# Antibody Fv mutations against an aspartate carbamoyltransferase catalytic chain

The starting design is an antibody Fv that sits across helices and adjoining loops of a Burkholderiaceae aspartate carbamoyltransferase catalytic chain, possibly a single domain of it. All structures and binding outcomes here are computed, not measured.

Target: MTTTKRIVQTQQDFLLAAMATLGMTQTEFAKRLSVADKTLEKWLAPTGGADFTALPDVVWTFVREILAWSEKKG

Starting design: VH: EVQLVESGGGLVQPGRSLRLSCAASGFQFKYATLHWVRQVPGKGLEWVSGIKPYNRVIGYVKSVKGRFTISRDNAKNSLYLQMNSLRAEDTALYYCVKVMLTFDGSQYLDSWGQGTLVTVSS VL: DIQMTQSPSTLSASVGDRVTITCRASQSIYDNLAWYQQKPGKAPKFLIYKASRLYRGTPSRFSGSGDGTEFSLTISSLQPDDFATYYCLEAYSEQFTFGQGTKVEIK

Backbone model:
Amino acid sequence: MTTTKRIVQTQQDFLLAAMATLGMTQTEFAKRLSVADKTLEKWLAPTGGADFTALPDVVWTFVREILAWSEKKG
Amino acid sequence: EVQLVESGGGLVQPGRSLRLSCAASGFQFKYATLHWVRQVPGKGLEWVSGIKPYNRVIGYVKSVKGRFTISRDNAKNSLYLQMNSLRAEDTALYYCVKVMLTFDGSQYLDSWGQGTLVTVSS
Amino acid sequence: DIQMTQSPSTLSASVGDRVTITCRASQSIYDNLAWYQQKPGKAPKFLIYKASRLYRGTPSRFSGSGDGTEFSLTISSLQPDDFATYYCLEAYSEQFTFGQGTKVEIK
Repeated sequence: MTTTKRIVQTQQDFLLAAMATLGMTQTEFAKRLSVADKTLEKWLAPTGGADFTALPDVVWTFVREILAWSEKKG
Repeated sequence: EVQLVESGGGLVQPGRSLRLSCAASGFQFKYATLHWVRQVPGKGLEWVSGIKPYNRVIGYVKSVKGRFTISRDNAKNSLYLQMNSLRAEDTALYYCVKVMLTFDGSQYLDSWGQGTLVTVSS
Repeated sequence: DIQMTQSPSTLSASVGDRVTITCRASQSIYDNLAWYQQKPGKAPKFLIYKASRLYRGTPSRFSGSGDGTEFSLTISSLQPDDFATYYCLEAYSEQFTFGQGTKVEIK
């Protein structure tokens, strides 16, 4: 398995870049992930902040699959 | 759909300043990472600077560090490059470029503007 | 700093030819390589990413290969629309480095 570089990629950077790439608003992206708007807000909150929640591994994988699908449909 | 339109280029004397602008549309600008890439006419491409959401600057190419400042204004969907103490070697076509995130977390320059020409000459 | 070296600098070819351009990185970049096409007076056009994946709208006659330090772009049967300058880009760092370009021109 080829190791992908990830020089600096916080969960916030990953989710923001995904929304930018998919052309989705935050509300649209929450719907695509089947989560509440508030849940996505917590994932986007600054690390170490009171409202921060760590992004679950299954959601990392789901977002990667959404991106892969979008690339193929291109 | 994605559009990036650069402006603010022109002919200036060495030591002067210019501010480049890039107006963006067709995507959620506030979530995007954006870059400036330049090209000397008839020559190759050179990365200049990049900026992430929340005004987090990635960096600058060595030759412009301390002279150029990248910034963004999400309310205006605009990217900027302030170029101070301009030199002849800064003469180039300056492109505004958007990042695409791939499924494995890699990032690529997918959408380019048409560029704005900066000529630094006495 | 990562350096990207393309060869050849210029390539003369005829319609229908198989064309191959190479790009070498000064250190391993794994598969983090893109190819761009640029015609005079136009912005670069994104062709290939992750060394071998075609970006949407890239004709199937384009293919990419390689990993580590050596990469190639192949056009299986050159078309009139393919006369242009081609650039590789390392996407391993956030400070992207381009190759110097390969001009493909009509023989």

Binder residues are marked HC (heavy chain) or LC (light chain), and unmarked residues are the target's. Numbering is sequential along each chain.

In CDR-H3, HC Leu101 nestles against Phe14, Ala17, Ala18 and Leu67, while HC Phe103 lies along the C-terminal helix. CDR-H1 and CDR-H2 cover Leu16 and form salt bridges to Asp13. The light chain reaches Lys5, Glu71 and Gly74.

## 1. HC p.Tyr54Asn and LC p.Tyr49Phe

HC Tyr54 rests on Leu16, and LC Tyr49 packs and hydrogen-bonds with Glu71. Set against the running best, initially the starting design, the variant shows inferior predicted binding.

HC Asn54 only grazes Asp13. LC Phe49 still meets Glu71 but lacks the hydrogen-bonding hydroxyl. LC Arg53 gains a salt bridge to Glu71, and LC Asn32 leaves Lys5. Either mutation could be responsible.

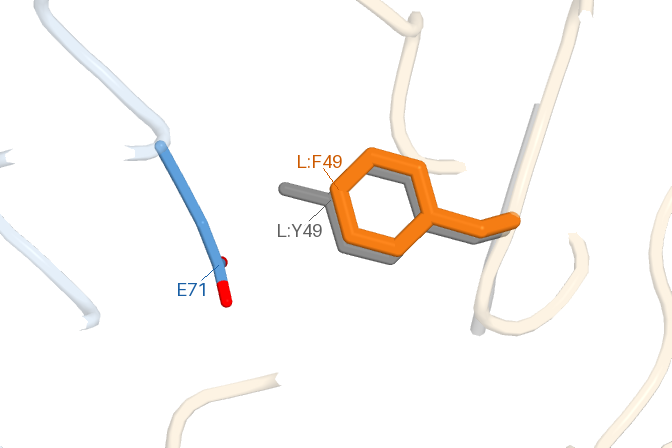
LC p.Tyr49Phe beside Glu71, with the old side chain gray, the new one orange and target residues blue. The close-ups each come from a single predicted structure, whose polar contacts are dashed; the text follows the consensus of the predictions, so the two can differ.

## 2. HC p.Lys52Asn and LC p.Ser93Glu

HC Lys52 forms a salt bridge with Asp13, and LC Ser93 brushes Ile7. The predicted binding call is greatly weakened relative to the running best.

No reliable binding arrangement emerges. Losing the charge pair is a plausible cause, but the added glutamate may also contribute.

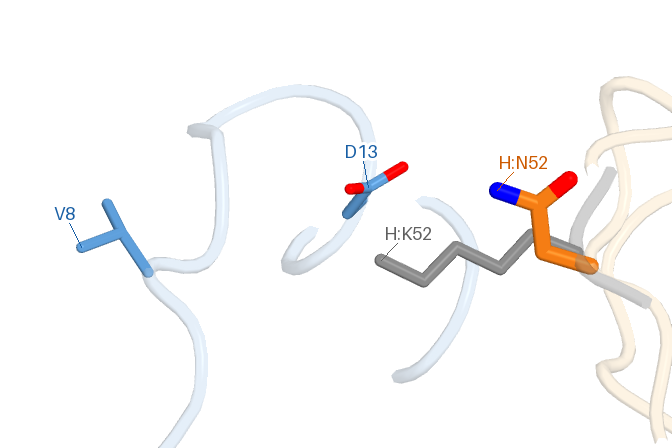
HC p.Lys52Asn with Val8 and Asp13.

## 3. HC p.Pro53Lys and HC p.Asp104Ile

HC Pro53 sits against Leu16, while HC Asp104 has no consistent target partner. The binder with both mutations should bind far less avidly than the running best.

Its placement is uncertain. Either replacement might disturb the shape of its loop.

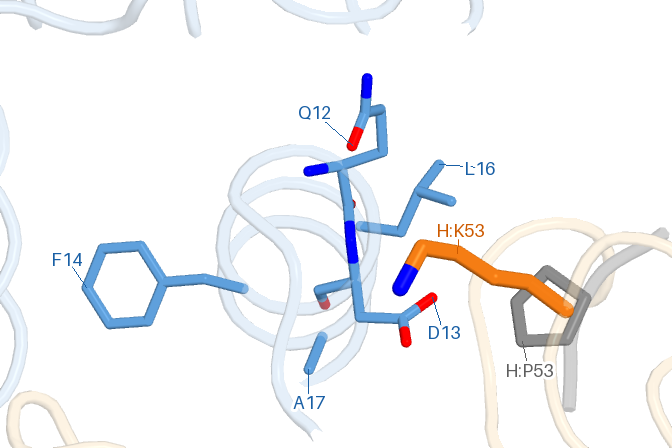
HC p.Pro53Lys, laid onto the earlier design's pose, with Gln12, Asp13, Phe14, Leu16 and Ala17.

## 4. HC p.Phe103Leu

HC Phe103 covers Leu67 and Ala68, and its backbone hydrogen-bonds to Glu71. Introduced into the binder, leucine gives a severely compromised predicted affinity.

The complex cannot be modelled with confidence. Hydrophobicity alone seems insufficient here, perhaps because the short, forked leucine fits the helix poorly.

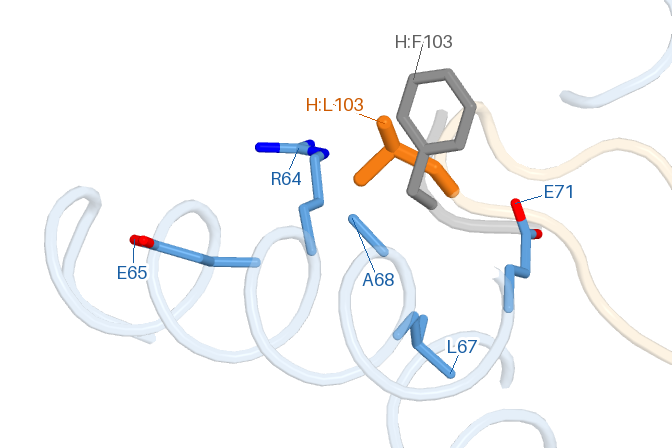
HC p.Phe103Leu with Arg64, Glu65, Leu67, Ala68 and Glu71.

## 5. HC p.Tyr31Asn

HC Tyr31 spans Leu16, Met19, Ala20 and Thr25. Against the running best, the variant's modelled binding is inferior.

HC Asn31 retains only Leu16 and Ala20, and HC Gln28 loses Met24. The small amide probably cannot cover this broad, largely nonpolar patch.

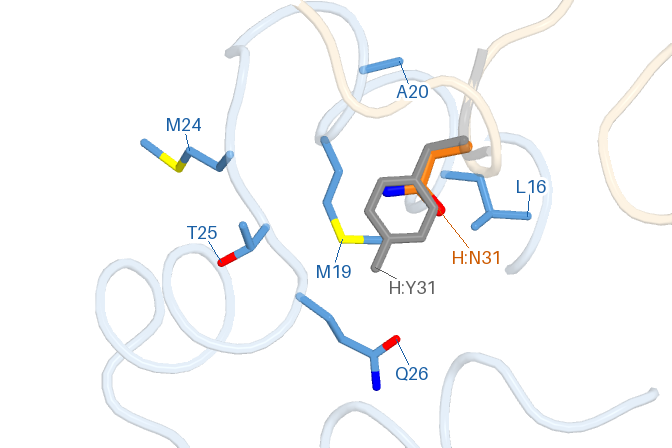
HC p.Tyr31Asn with Leu16, Met19, Ala20 and Met24 to Gln26.

## 6. HC p.Phe103Tyr and LC p.Asn32Met

HC Phe103 contacts Leu67, Ala68 and Glu71, and LC Asn32 leans on Lys5. The computed call is improved binding, and this variant becomes the running best.

HC Tyr103 preserves the old contacts, LC Met32 settles against Ile7, and HC Thr102 now meets Glu71. Methionine suits a nonpolar partner such as isoleucine, although this round cannot separate the mutations.

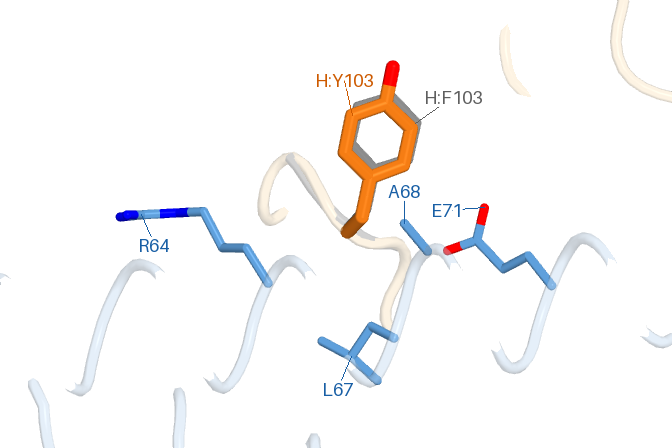
HC p.Phe103Tyr with Arg64, Leu67, Ala68 and Glu71.

## 7. HC p.Arg56Gly and HC p.Tyr103Phe

HC Arg56 pairs with Asp13, and HC Tyr103 lies over Leu67 and Ala68. This binder is expected to bind less avidly than the running best.

HC Gly56 has no stable contact. HC Phe103 keeps the helix contacts and adds Arg64, HC Gln107 gains Val8, and HC Thr102 loses Glu71. The missing salt bridge is the likelier cause, though it is not tested alone.

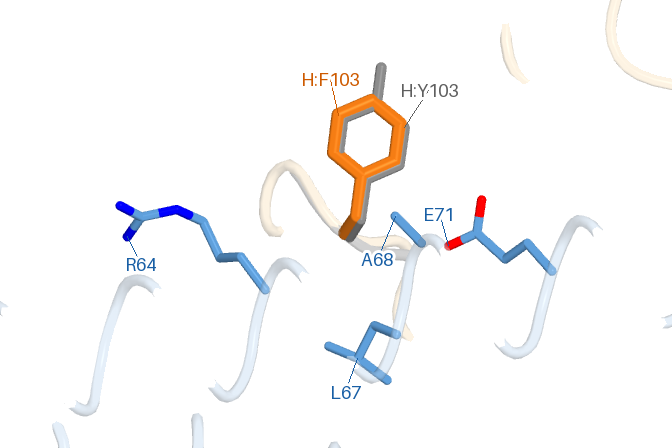
HC p.Tyr103Phe with Arg64, Leu67, Ala68 and Glu71.

## 8. HC p.Gln107Leu

HC Gln107 makes only glancing contact with Gln9. Leucine gives an improved predicted affinity and joins the running best.

HC Leu107 packs against Val8. A nonpolar side chain probably fits this stretch of the N-terminal loop better than an amide.

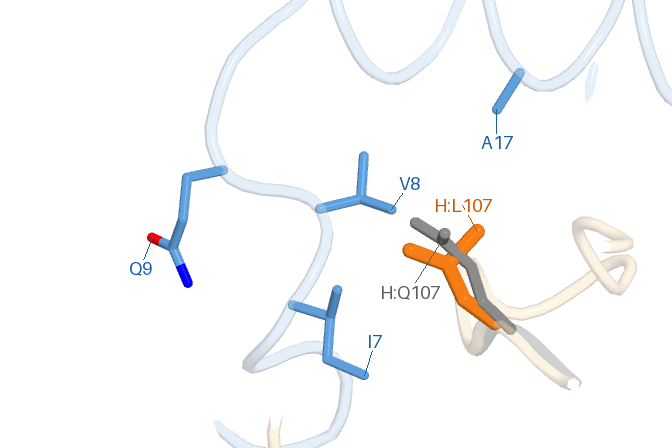
HC p.Gln107Leu with Ile7, Val8, Gln9 and Ala17.

## 9. LC p.Phe96Arg

LC Phe96 has no persistent contact with the target. Compared with the running best, the variant has superior predicted binding, so the mutation is carried forward.

LC Arg96 only skims Ile7, and HC Leu107 leaves Val8. However, LC Asp1 and LC Ile2 now engage Thr4, and LC Gln27 reaches Thr3. The benefit appears indirect, possibly through repositioning of the target's N-terminal loop.

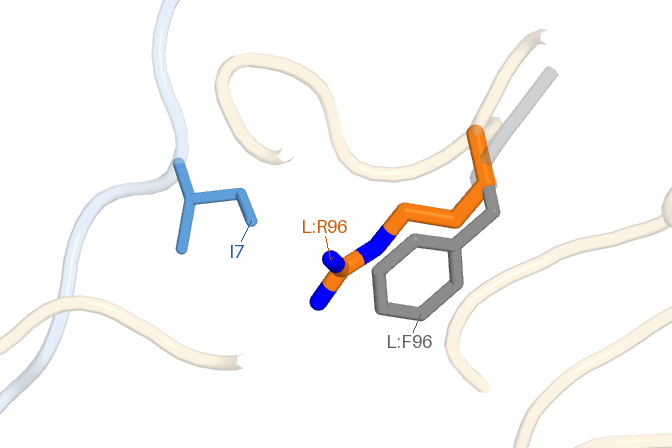
LC p.Phe96Arg beside Ile7.

## 10. HC p.Tyr103Phe

HC Tyr103 now packs against Leu67, Ala68 and Glu71, with its backbone bonded to Glu71. The predicted binding call is essentially unchanged, and the running best keeps tyrosine.

HC Phe103 makes the same contacts, and HC Lys52 adds packing with Asp13. The hydroxyl seems dispensable, which points toward LC p.Asn32Met in round 6 and HC p.Arg56Gly in round 7, although the backgrounds differ.

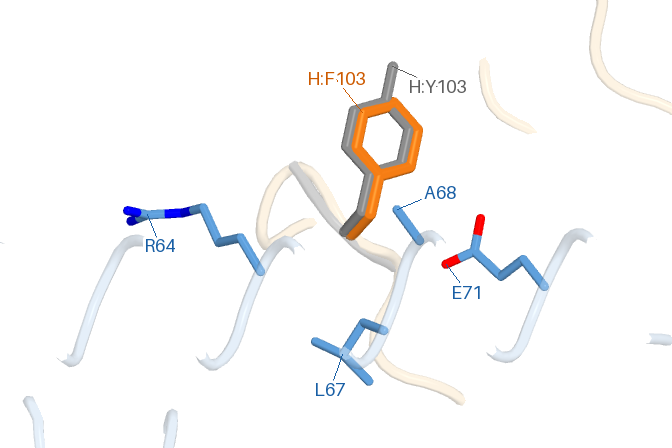
HC p.Tyr103Phe with Arg64, Leu67, Ala68 and Glu71.

## 11. HC p.Leu101Glu and LC p.Arg96Ser

HC Leu101 fills the pocket of Phe14, Ala17, Ala18 and Leu67, and LC Arg96 lightly touches Ile7. The double mutant should bind much less avidly than the running best.

HC Glu101 stays in the pocket, hydrogen-bonding to Gln9 and the Ala18 backbone, while LC Ser96 has no steady partner. LC Glu94 approaches the like-charged Asp13, and HC Tyr103 loses its Glu71 packing. Burying a carboxylate is probably costly, but losing the arginine may also matter.

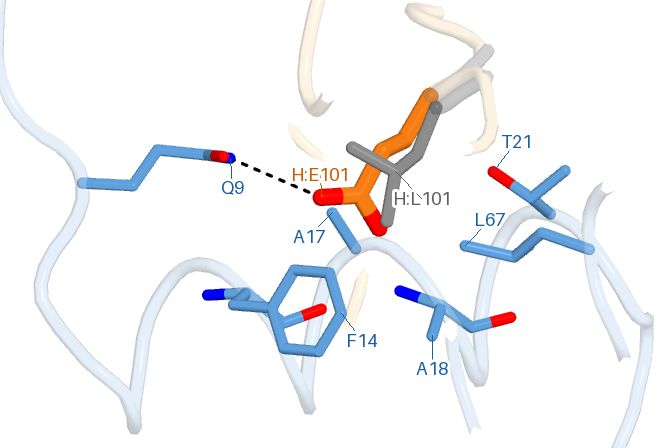
HC p.Leu101Glu with Gln9, Phe14, Ala17, Ala18, Thr21 and Leu67.

## 12. LC p.Tyr92Asp

LC Tyr92 lies against Lys5 and Arg6 and shares a backbone hydrogen bond with Ile7. With aspartate here, computed affinity is compromised relative to the running best.

LC Asp92 forms a salt bridge to Arg6, which LC Tyr30 also contacts, but LC Gln27 releases Thr3 and Thr4. The charge pair apparently cannot replace the ring's packing and the backbone bond.

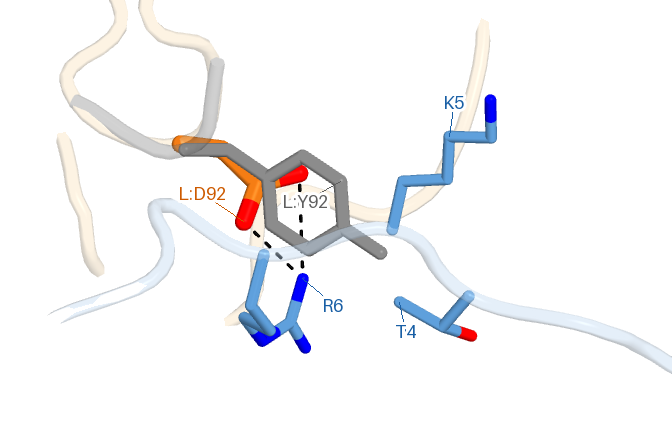
LC p.Tyr92Asp with Thr4, Lys5 and Arg6.

## 13. HC p.Tyr103Glu

HC Tyr103 lies along Leu67, Ala68 and Glu71. The variant's predicted binding is about indistinguishable from that of the running best, which is retained.

HC Glu103 keeps these contacts and the backbone bond. HC Tyr54 gains Gln12, and LC Gln27 loses Thr3. A ring is evidently not required, perhaps because glutamate's methylenes can follow the helix while its charge stays exposed.

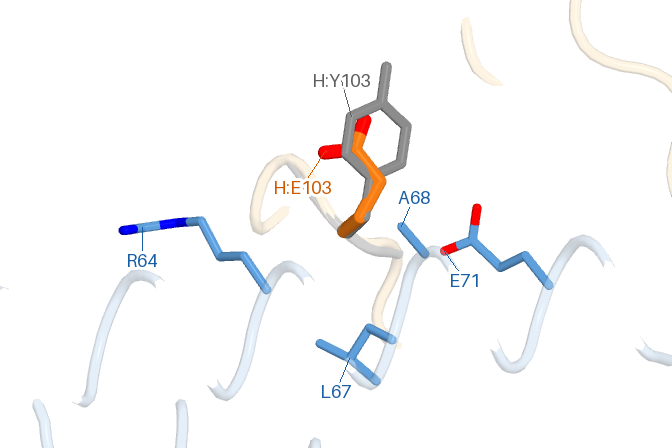
HC p.Tyr103Glu with Arg64, Leu67, Ala68 and Glu71.

## 14. LC p.Tyr92Ala

LC Tyr92 holds the loop from Lys5 to Ile7. For alanine, the modelled call is weakened binding relative to the running best.

LC Ala92 makes no lasting contact, and LC Asp1, LC Ile2 and LC Gln27 lose contacts with Thr3 or Thr4. Together with round 12, this suggests that the large ring steadies the target's N-terminus.

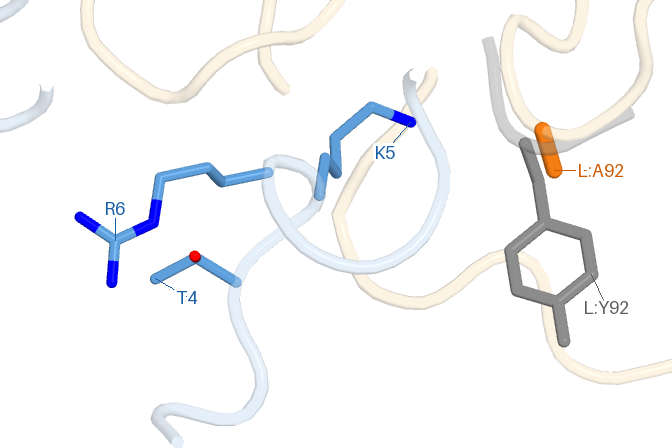
LC p.Tyr92Ala with Thr4, Lys5 and Arg6.

## 15. LC p.Ser93Val and LC p.Arg96Phe

LC Ser93 grazes Thr4, Lys5 and Ile7, and LC Arg96 skims Ile7. This binder should engage the target less avidly than the running best.

LC Val93 remains peripheral, and LC Phe96 finds no stable partner. LC Tyr92 and LC Glu94 let go of Ile7, and LC Arg56 loses its hydrogen bond to Gly74. Reversing round 9 could explain the decline, but valine may share in it.

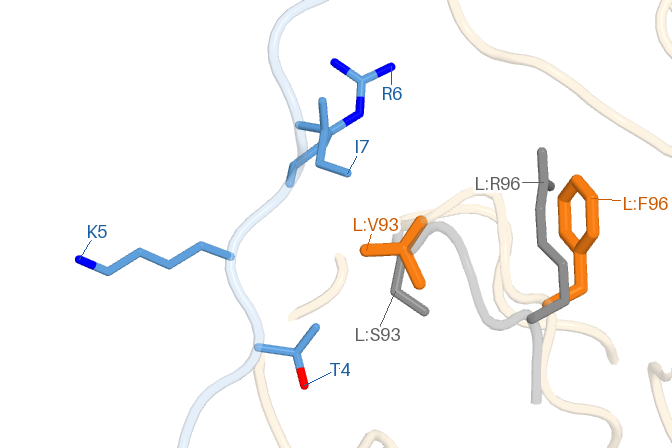
LC p.Ser93Val and LC p.Arg96Phe with Thr4 to Ile7.

## 16. LC p.Arg56Tyr

LC Arg56 rests on Gly74 and hydrogen-bonds to its backbone. With tyrosine, predicted affinity is roughly conserved, and the running best stands.

LC Tyr56 keeps the packing without the hydrogen bond, and HC Tyr54 picks up Gln12. That bond, at the target's very end, probably contributes little.

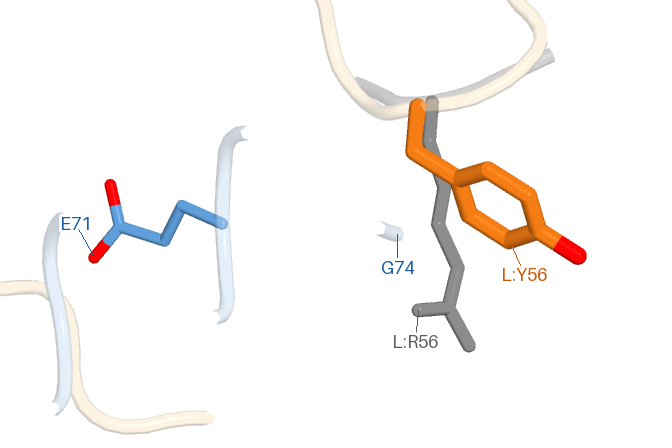
LC p.Arg56Tyr with Glu71 and Gly74.

## 17. HC p.Tyr103Leu

HC Tyr103 covers Leu67, Ala68 and Glu71. Set against the running best, the variant shows far inferior predicted binding.

HC Leu103 keeps the backbone bond but packs only against Ala68, and LC Gln27 loses Thr3. Since phenylalanine, tyrosine and glutamate all serve here, reach and shape appear to matter more than hydrophobicity.

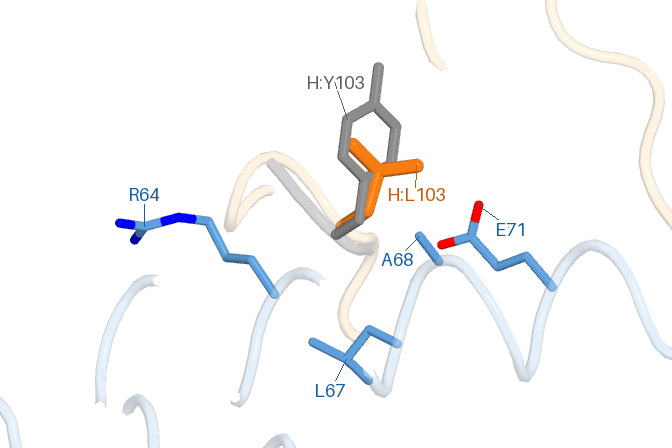
HC p.Tyr103Leu with Arg64, Leu67, Ala68 and Glu71.

## What the target wants from a binder

The best design overall comes from round 9 and carries HC p.Phe103Tyr, HC p.Gln107Leu, LC p.Asn32Met and LC p.Phe96Arg. It is predicted to bind far better than the starting design, with a confidently modelled interface.

Final design: VH: EVQLVESGGGLVQPGRSLRLSCAASGFQFKYATLHWVRQVPGKGLEWVSGIKPYNRVIGYVKSVKGRFTISRDNAKNSLYLQMNSLRAEDTALYYCVKVMLTYDGSLYLDSWGQGTLVTVSS VL: DIQMTQSPSTLSASVGDRVTITCRASQSIYDMLAWYQQKPGKAPKFLIYKASRLYRGTPSRFSGSGDGTEFSLTISSLQPDDFATYYCLEAYSEQRTFGQGTKVEIK

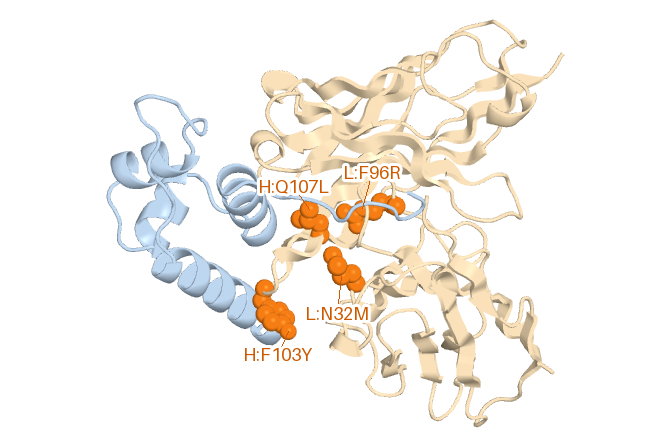
The final complex, with the target pale blue, the binder pale orange and side chains that differ from the start as orange spheres.

On the helices, the predictions favor a large aromatic at HC 31 over Leu16, Met19 and Ala20, and a side chain at HC 103 that reaches Leu67 and Ala68, whether tyrosine, phenylalanine or glutamate. Along the N-terminal loop they favor tyrosine at LC 92, leucine at HC 107, arginine at LC 96 and probably methionine at LC 32. LC 56 accepts arginine or tyrosine.

Paired mutations suggest, less firmly, keeping nonpolar HC Leu101 in its pocket, basic HC Lys52 and HC Arg56 opposite Asp13, HC Pro53 and HC Tyr54 on Leu16, and LC Tyr49 at Glu71. The predictions argue against leucine at HC 103, small replacements for the tyrosines at HC 31 and LC 92, and probably a buried acid at HC 101.